Researcher: The target is the flagellar secretion chaperone FliS from Actinomycetota: MSSPHLRDRYLQDSINTASPAKLLLMLYDRLILDLMQGEEAMRAEERELAHDKITHAQEIVMELRISLDVEAWSGAPGLANLYGYLLTELIGANIARDPQRVAVCRGLIEPLRDSWREAAAAAVGE
The starting design is a 72-residue minibinder: MSEKEKEIAKKMIEKSKEIAELMRKLMEVAAAPDLDSPEGRKRARELEEQLIDAFKEFDELPEEAKKVRAAQ

Predicted structure:
């Protein structure tokens, strides 16, 4: 039931490199950058650029969701649901050209990125 | 976004911050040397329960926002 390697189960299974925590953080950072640039493009009415950035963000969220082992830890199903909400909301925000909905999506992700970053910095125990 | 949608969005972001903090604490407990002790296992279980509850509470907010958006 309980496991001392919650981060390792999620991170190790997503990428086969030597530093799974760093690769997860890179995905989160790319996602946040896409959302910021997509929001900016929407506000500037640059439709093609906004579409490209939001679509790329969706691809990253799909990768995060597919890579998540929902049986690996007790919070994984909830996180998978949050990723599902992001996918649906980004599709709707892109169609509606609503930069505020994109900003909300970024606001949901930033605390999670900060949590992973802090955990990666403190990953001295294992 | 309407003002009601913005209010719900603020609640979603606040809940996401709570979830992130619970995840951070759980990862810290999971790395602790006393995880296999009864006290360590109890703390891990309590954090897991809090995290599950926080996600359940979060899941209610998108449905509320959807209803507000549909009703305009």
């Amino acid at each position: 039931m309980s496991s001392p390697h919650l981060r390792d189960r999620y991170l190790q299974d997503s990428i086969n490199t030597a530093s799974p925590a760093k690769l997860l953080l890179m995905l989160y950072d790319r996602l946040i950058l896409d959302l910021m640039q997509g929001e900016e493009a929407m506000r500037a009415e640059e439709r093609e650029l906004a579409h490209d950035k939001i679509t790329h963000a969706q691809e990253i969220v799909m990768e995060l969701r597919i890579s998540l082992d929902v049986e690996a830890w007790s919070g994984a199903p909830g996180l998978a649901n949050l990723y599902g909400y992001l996918l649906t909301e980004l599709i709707g925000a892109n169609i509606a050209r609503d930069p505020q909905r994109v900003a909300v999506c970024r606001g949901l992700i930033e605390p999670l990125r900060d949590s992973w970053r802090e955990a990666a910095a403190a990953a001295v125990g294992e | 976004m309407s003002e009601k949608e913005k209010e719900i969005a603020k609640k979603m972001i606040e809940k996401s911050k709570e979830i992130a903090e619970l995840m951070r604490k759980l990862m810290e407990v999971a790395a602790a040397p006393d995880l296999d002790s009864p006290e360590g296992r109890k703390r891990a279980r309590e954090l897991e329960e809090q995290l599950i509850d926080a996600f359940k509470e979060f899941d209610e907010l998108p449905e509320e926002a959807k209803k507000v958006r549909a009703a305009q």
Where do they meet?

Modeller: Two binder helices cover a mostly helical site, where target W73, L79, L82, Y85, V104, L108, P111, L112 and W116 form a nonpolar surface, with charged E89, R101 and E118 alongside. All structures and outcomes here are computed, not measured. Each variant mutates the baseline, meaning the best binder so far.

Researcher: In the binder's first helix, A9 rests on target V104 and A30 grazes target S3. Would A9->K/A30->M count as affinity-maturing?

Modeller: No, it erodes predicted affinity. K9 keeps V104 and adds a salt bridge to target E89, but M30 has no lasting partner, and binder M1 loses target R101 and V104. The new charge pair may not repay the lost packing.

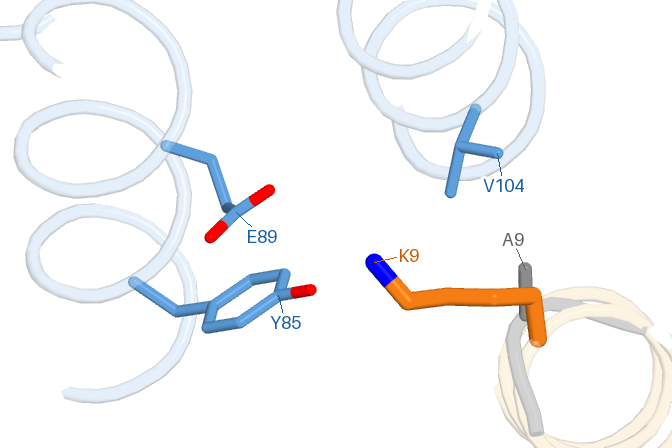
A9->K beside target Y85, E89 and V104, with the old side chain gray, the new one orange and target residues blue. These views use one predicted model apiece and draw its polar contacts as dashes; a bond that most other predictions lack is treated as absent in the text.

Researcher: Binder A20 sits against target P111 and L112, its backbone hydrogen-bonded to S115, while second-helix P62 touches target Y85. Should A20->K/P62->V bind worse than the baseline?

Modeller: Yes, far worse in the prediction. No reliable binding arrangement emerges. Lysine may crowd a snug, nonpolar spot, though V62 could also contribute.

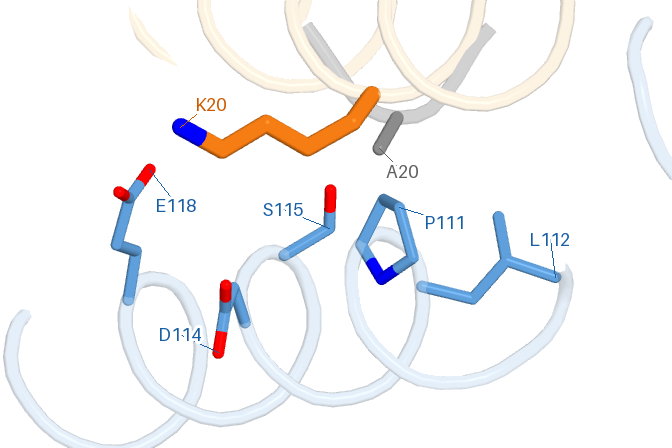
A20->K near target P111, L112 and S115.

Researcher: What affinity change is expected for A20->G/R41->Q, which trims that same alanine and replaces an arginine with no stable target contact?

Modeller: None to speak of, so the baseline stays. G20 keeps the backbone bond to target S115 but loses the packing, suggesting that alanine's methyl group contributes little.

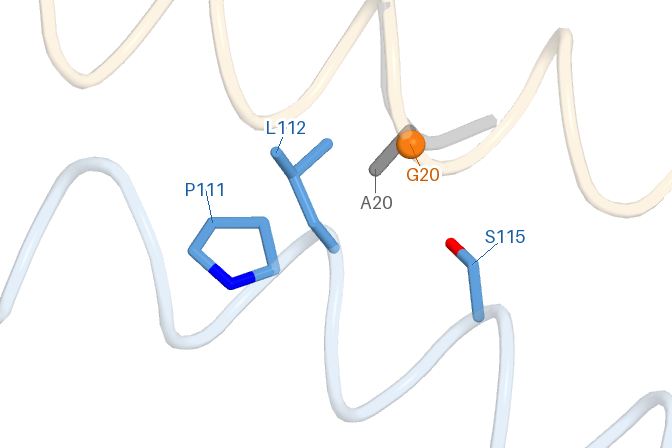
A20->G with target P111, L112 and S115.

Researcher: Binder I13 lies on target V104 and G107, E48 touches target S74, and R69 pairs with target E89 near the like charge of R101. Does I13->R/E48->K/R69->K mature affinity?

Modeller: No, predicted affinity falls steeply. The binder's placement becomes uncertain. Putting a charge on the nonpolar patch under I13 is one plausible cause among the three mutations.

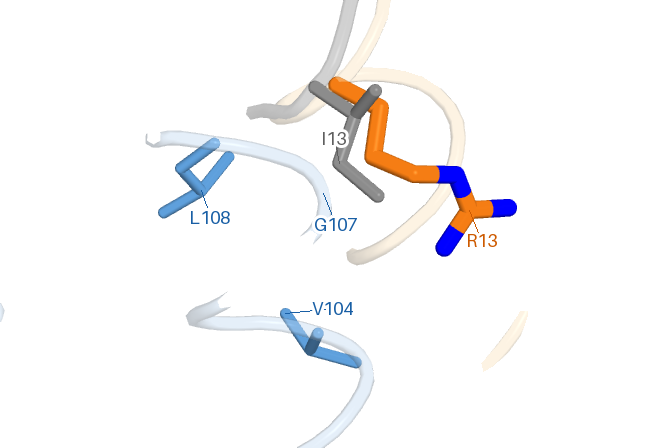
I13->R facing target V104, G107 and L108.

Researcher: Binder S16 touches target L108 and hydrogen-bonds to its backbone, while M23 meets target W73, L112 and W116. Should S16->M/M23->I bind worse?

Modeller: No, it is predicted to bind better and becomes the baseline. M16 trades the hydrogen bond for contact with target L82, L108 and L112, and I23 keeps both tryptophans. Binder M12 also gains target L108, and L26 gains target W73, though R24 loses its backbone bond to target S115. Broader nonpolar packing may explain the gain, but neither mutation is isolated.

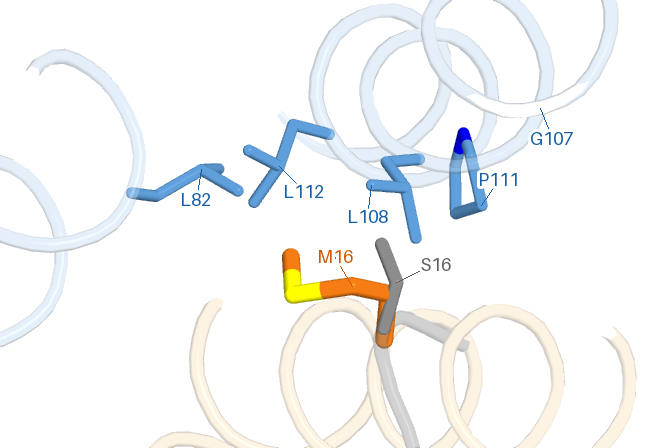
S16->M among target L82, L108 and L112.

Researcher: In the binder's second helix, R41 has no regular partner and L51 contacts target W73 and G75. What is the expected affinity change for R41->K/L51->I?

Modeller: A large decrease. The complex cannot be modelled with confidence, and the old contacts don't explain why such conservative mutations cost so much.

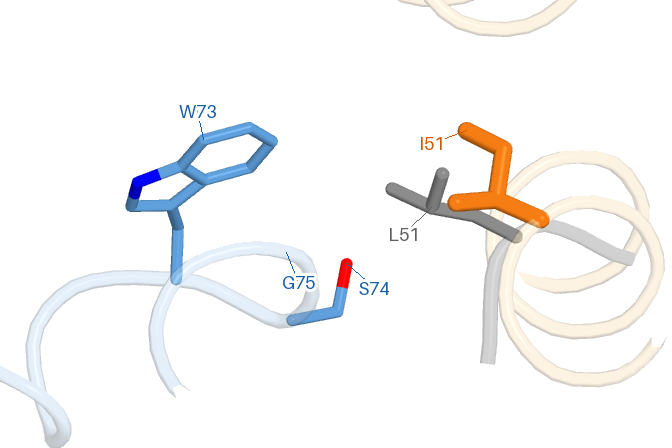
L51->I overlaid on the baseline pose, by target W73, S74 and G75.

Researcher: Binder M12 lies against target Y85 and L108, and A20 against target P111 and L112. Is M12->Q/A20->M affinity-maturing?

Modeller: No, it sharply erodes predicted affinity. With no dependable pose, I can only infer that glutamine is too polar for its neighbours, methionine too large for position 20, or both.

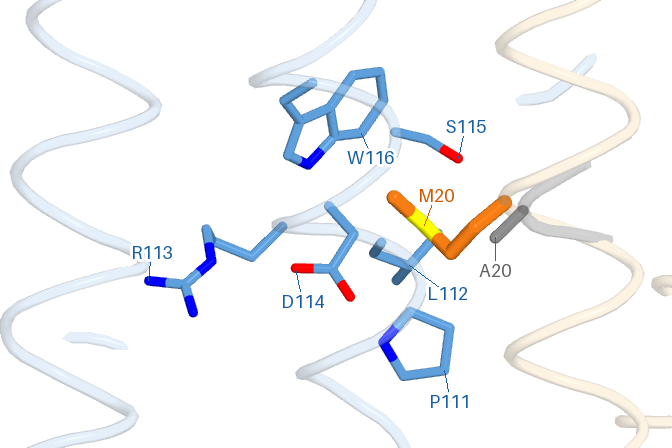
A20->M overlaid on the baseline pose, near target P111, L112, S115 and W116.

Researcher: Binder R24 forms a salt bridge with target E118, L51 touches target W73 and G75, and I52 touches target S74. Should R24->K/L51->I/I52->V bind worse than the baseline?

Modeller: No, modelled binding improves, and all three carry forward. K24 keeps the bridge and adds packing against target S115, I51 retains W73, and V52 retains S74. Binder I13 also reaches target L108. The combination may fit more closely, and I51 is evidently acceptable in this company.

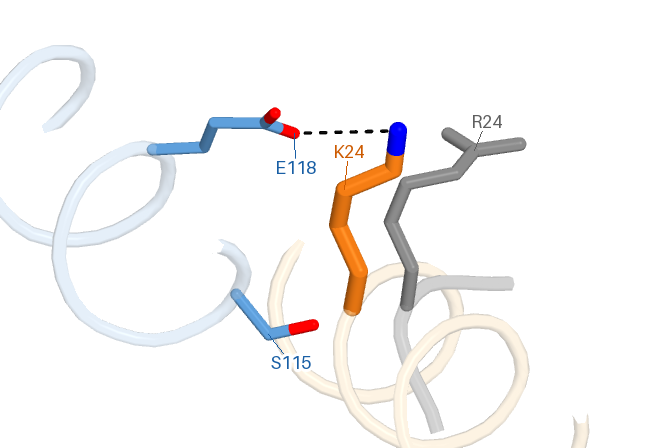
R24->K beside target S115 and E118.

Researcher: Binder I23 contacts target W73 and W116, and K24 contacts target S115 and E118. How is affinity expected to change with I23->V/K24->G?

Modeller: It drops greatly, and no convincing pose remains. Valine offers the tryptophans less surface, while glycine cannot make the salt bridge and may loosen the helix.

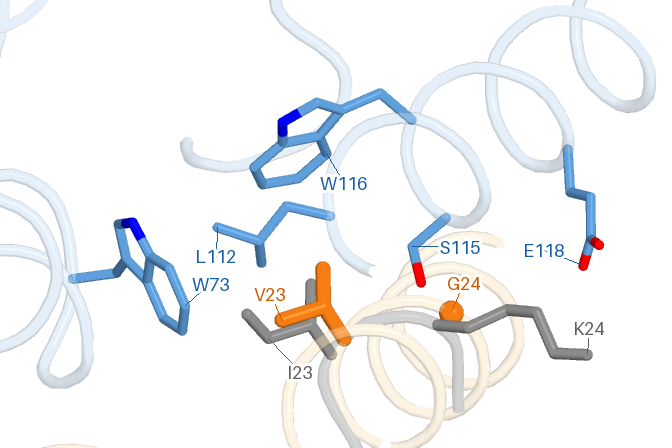
I23->V/K24->G overlaid on the baseline pose, with target W73, W116 and E118.

Researcher: Binder A20 still sits on target P111 and L112, and A30 now touches target Y10. Would A20->L/A30->M mature affinity?

Modeller: No, computed affinity is far lower. L20 keeps both packing partners, but M30 has none. Binder I23 loses target W116, and binder L26 and I51 lose target W73. Leucine may wedge the binder away from the tryptophans.

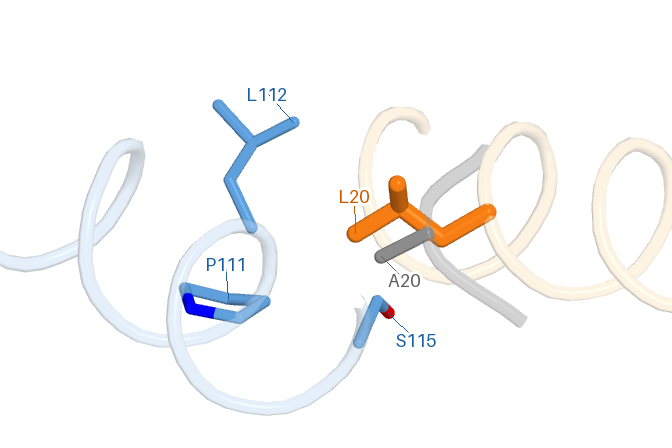
A20->L against target P111, L112 and S115.

Researcher: Binder K24 and R69 bridge to target E118 and E89, and touch target S115 and R101, respectively. Should K24->R/R69->L bind worse?

Modeller: Yes, much worse by prediction, with no trustworthy placement. Since arginine serves at position 24 in earlier baselines, losing the bridge to E89 is the likelier cause.

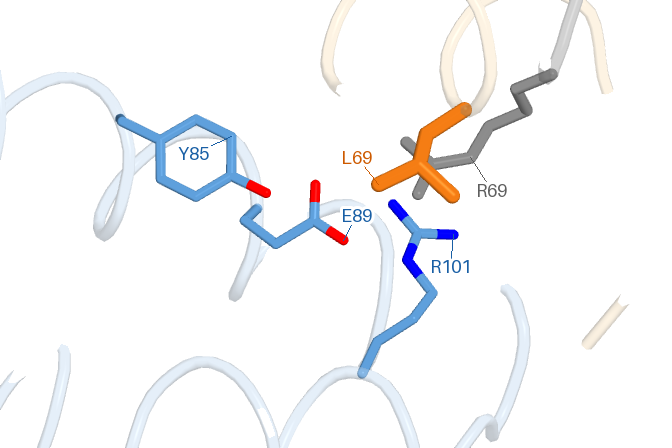
R69->L overlaid on the baseline pose, near target Y85, E89 and R101.

Researcher: Neither D36, in the binder's loop, nor G40, in its second helix, consistently touches the target. What affinity change is expected for D36->N/G40->S?

Modeller: Essentially none, and the baseline stands. Neither replacement engages the target, which probably explains it.

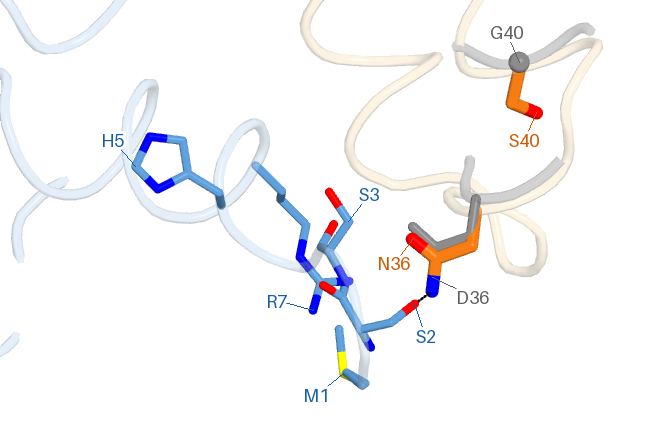
D36->N/G40->S with target S3, H5 and R7.

Researcher: Binder M16 contacts target L82, L108 and L112, and P62 contacts target Y85. Is M16->F/P62->W an affinity-maturing change?

Modeller: No, predicted affinity suffers heavily. Both aromatics keep those partners, and binder I13 gains target V104. However, binder M12 loses target L108, and F58 moves from target L82 to Y85. The bulky rings may disturb their neighbours' packing.

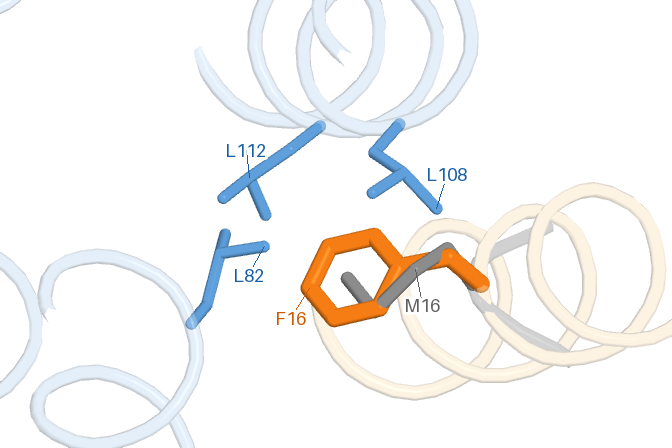
M16->F among target L82, L108 and L112.

Researcher: Binder D36 and second-helix A65 both lack stable target contacts. Should D36->N/A65->L bind worse than the baseline?

Modeller: No, it is expected to bind better, and both are kept. N36 remains unengaged, L65 just brushes target Y85, and binder I13 picks up target V104. The flat result for D36->N/G40->S points toward the leucine, perhaps through helix support, but these sparse contacts explain little.

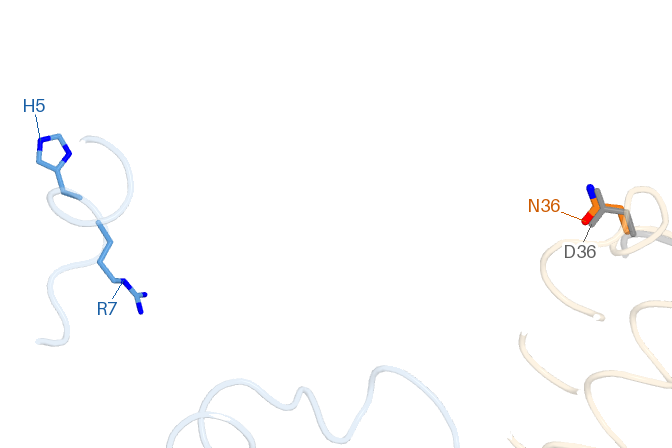
D36->N with target H5 and R7.

Researcher: Binder M16 covers the three target leucines, M27 lies on target W116 and A119, and R69 pairs with target E89. What is the expected affinity change for M16->I/M27->Q/R69->Q?

Modeller: A large decrease. The binder shifts: I16 keeps only target L112, Q27 skims target Y85, and Q69 has no steady partner. Binder D59 also loses its hydrogen bond to target N81. Weakening nonpolar packing and a salt bridge together probably unseats the helices.

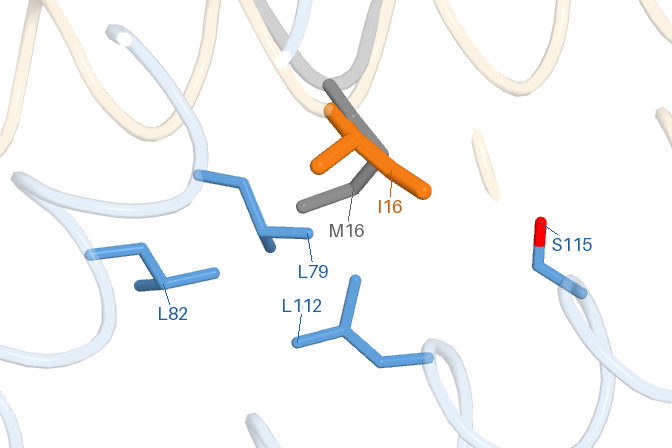
M16->I near target L79, L82 and L112, with the old binder overlaid on the new pose.

Researcher: Binder A20 meets target P111 and L112, L26 meets target W73, and R69 bridges to target E89. Does A20->L/L26->P/R69->E mature affinity?

Modeller: No, modelled affinity is far weaker, and the pose is unresolved. Each mutation is suspect: leucine may crowd the interface, proline may break the helix, and glutamate may repel E89.

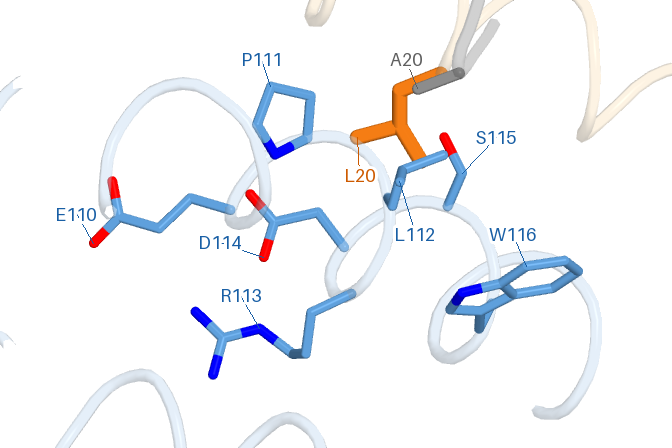
A20->L overlaid on the baseline pose, by target P111, L112 and S115.

Researcher: Binder M16 touches target L82, L108 and L112, K24 touches target S115 and E118, and A54 has no persistent contact. Should M16->S/K24->R/A54->G bind worse?

Modeller: No, predicted binding is about the same, so the baseline holds. S16 restores its hydrogen bond to the backbone of target L108, R24 keeps the salt bridge, and G54 stays unengaged. That bond may offset the lost packing, and neither M16 nor K24 appears essential.

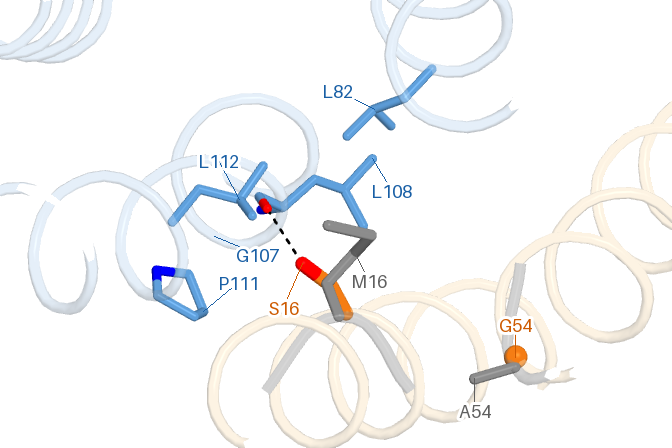
M16->S/A54->G with target L82, L108 and L112.

Researcher: Which design is best overall?

Modeller: The one carrying S16->M/M23->I/R24->K/D36->N/L51->I/I52->V/A65->L, which has a confidently modelled interface and is predicted to bind far better than the start: MSEKEKEIAKKMIEKMKEIAELIKKLMEVAAAPDLNSPEGRKRARELEEQIVDAFKEFDELPEELKKVRAAQ

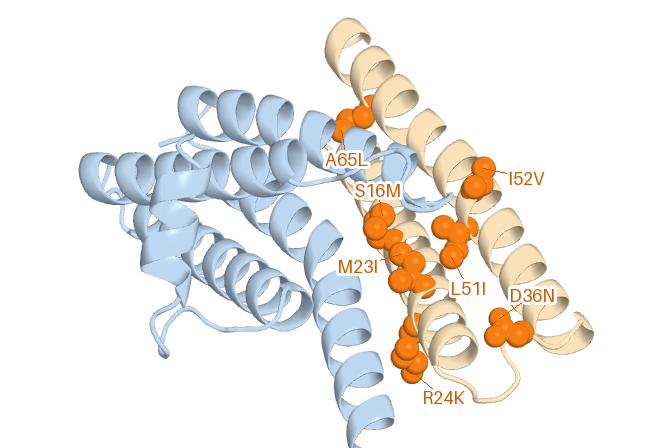
The final complex, with the target pale blue, the binder pale orange and mutated side chains as orange spheres.

Researcher: What does this target want from a binder?

Modeller: The predictions favor a continuous nonpolar face. Binder M12, I13, M16, F55 and F58 cover the target's leucine-rich patch, while binder I23, L26, M27 and I51 cover target W73 and W116. Position 16 accepts methionine or a hydrogen-bonding serine. Position 20 does best small, as alanine or glycine, with its backbone bonded to target S115. The favored salt bridges join lysine or arginine at 24 to target E118, and arginine at 69 to target E89.

The predictions disfavor variants with bulk at 20, aromatics at both 16 and 62, polar or charged replacements at 12, 13 or 27, proline at 26, or either salt bridge removed. Those mutations all arrive in combinations, so each individual warning remains an inference.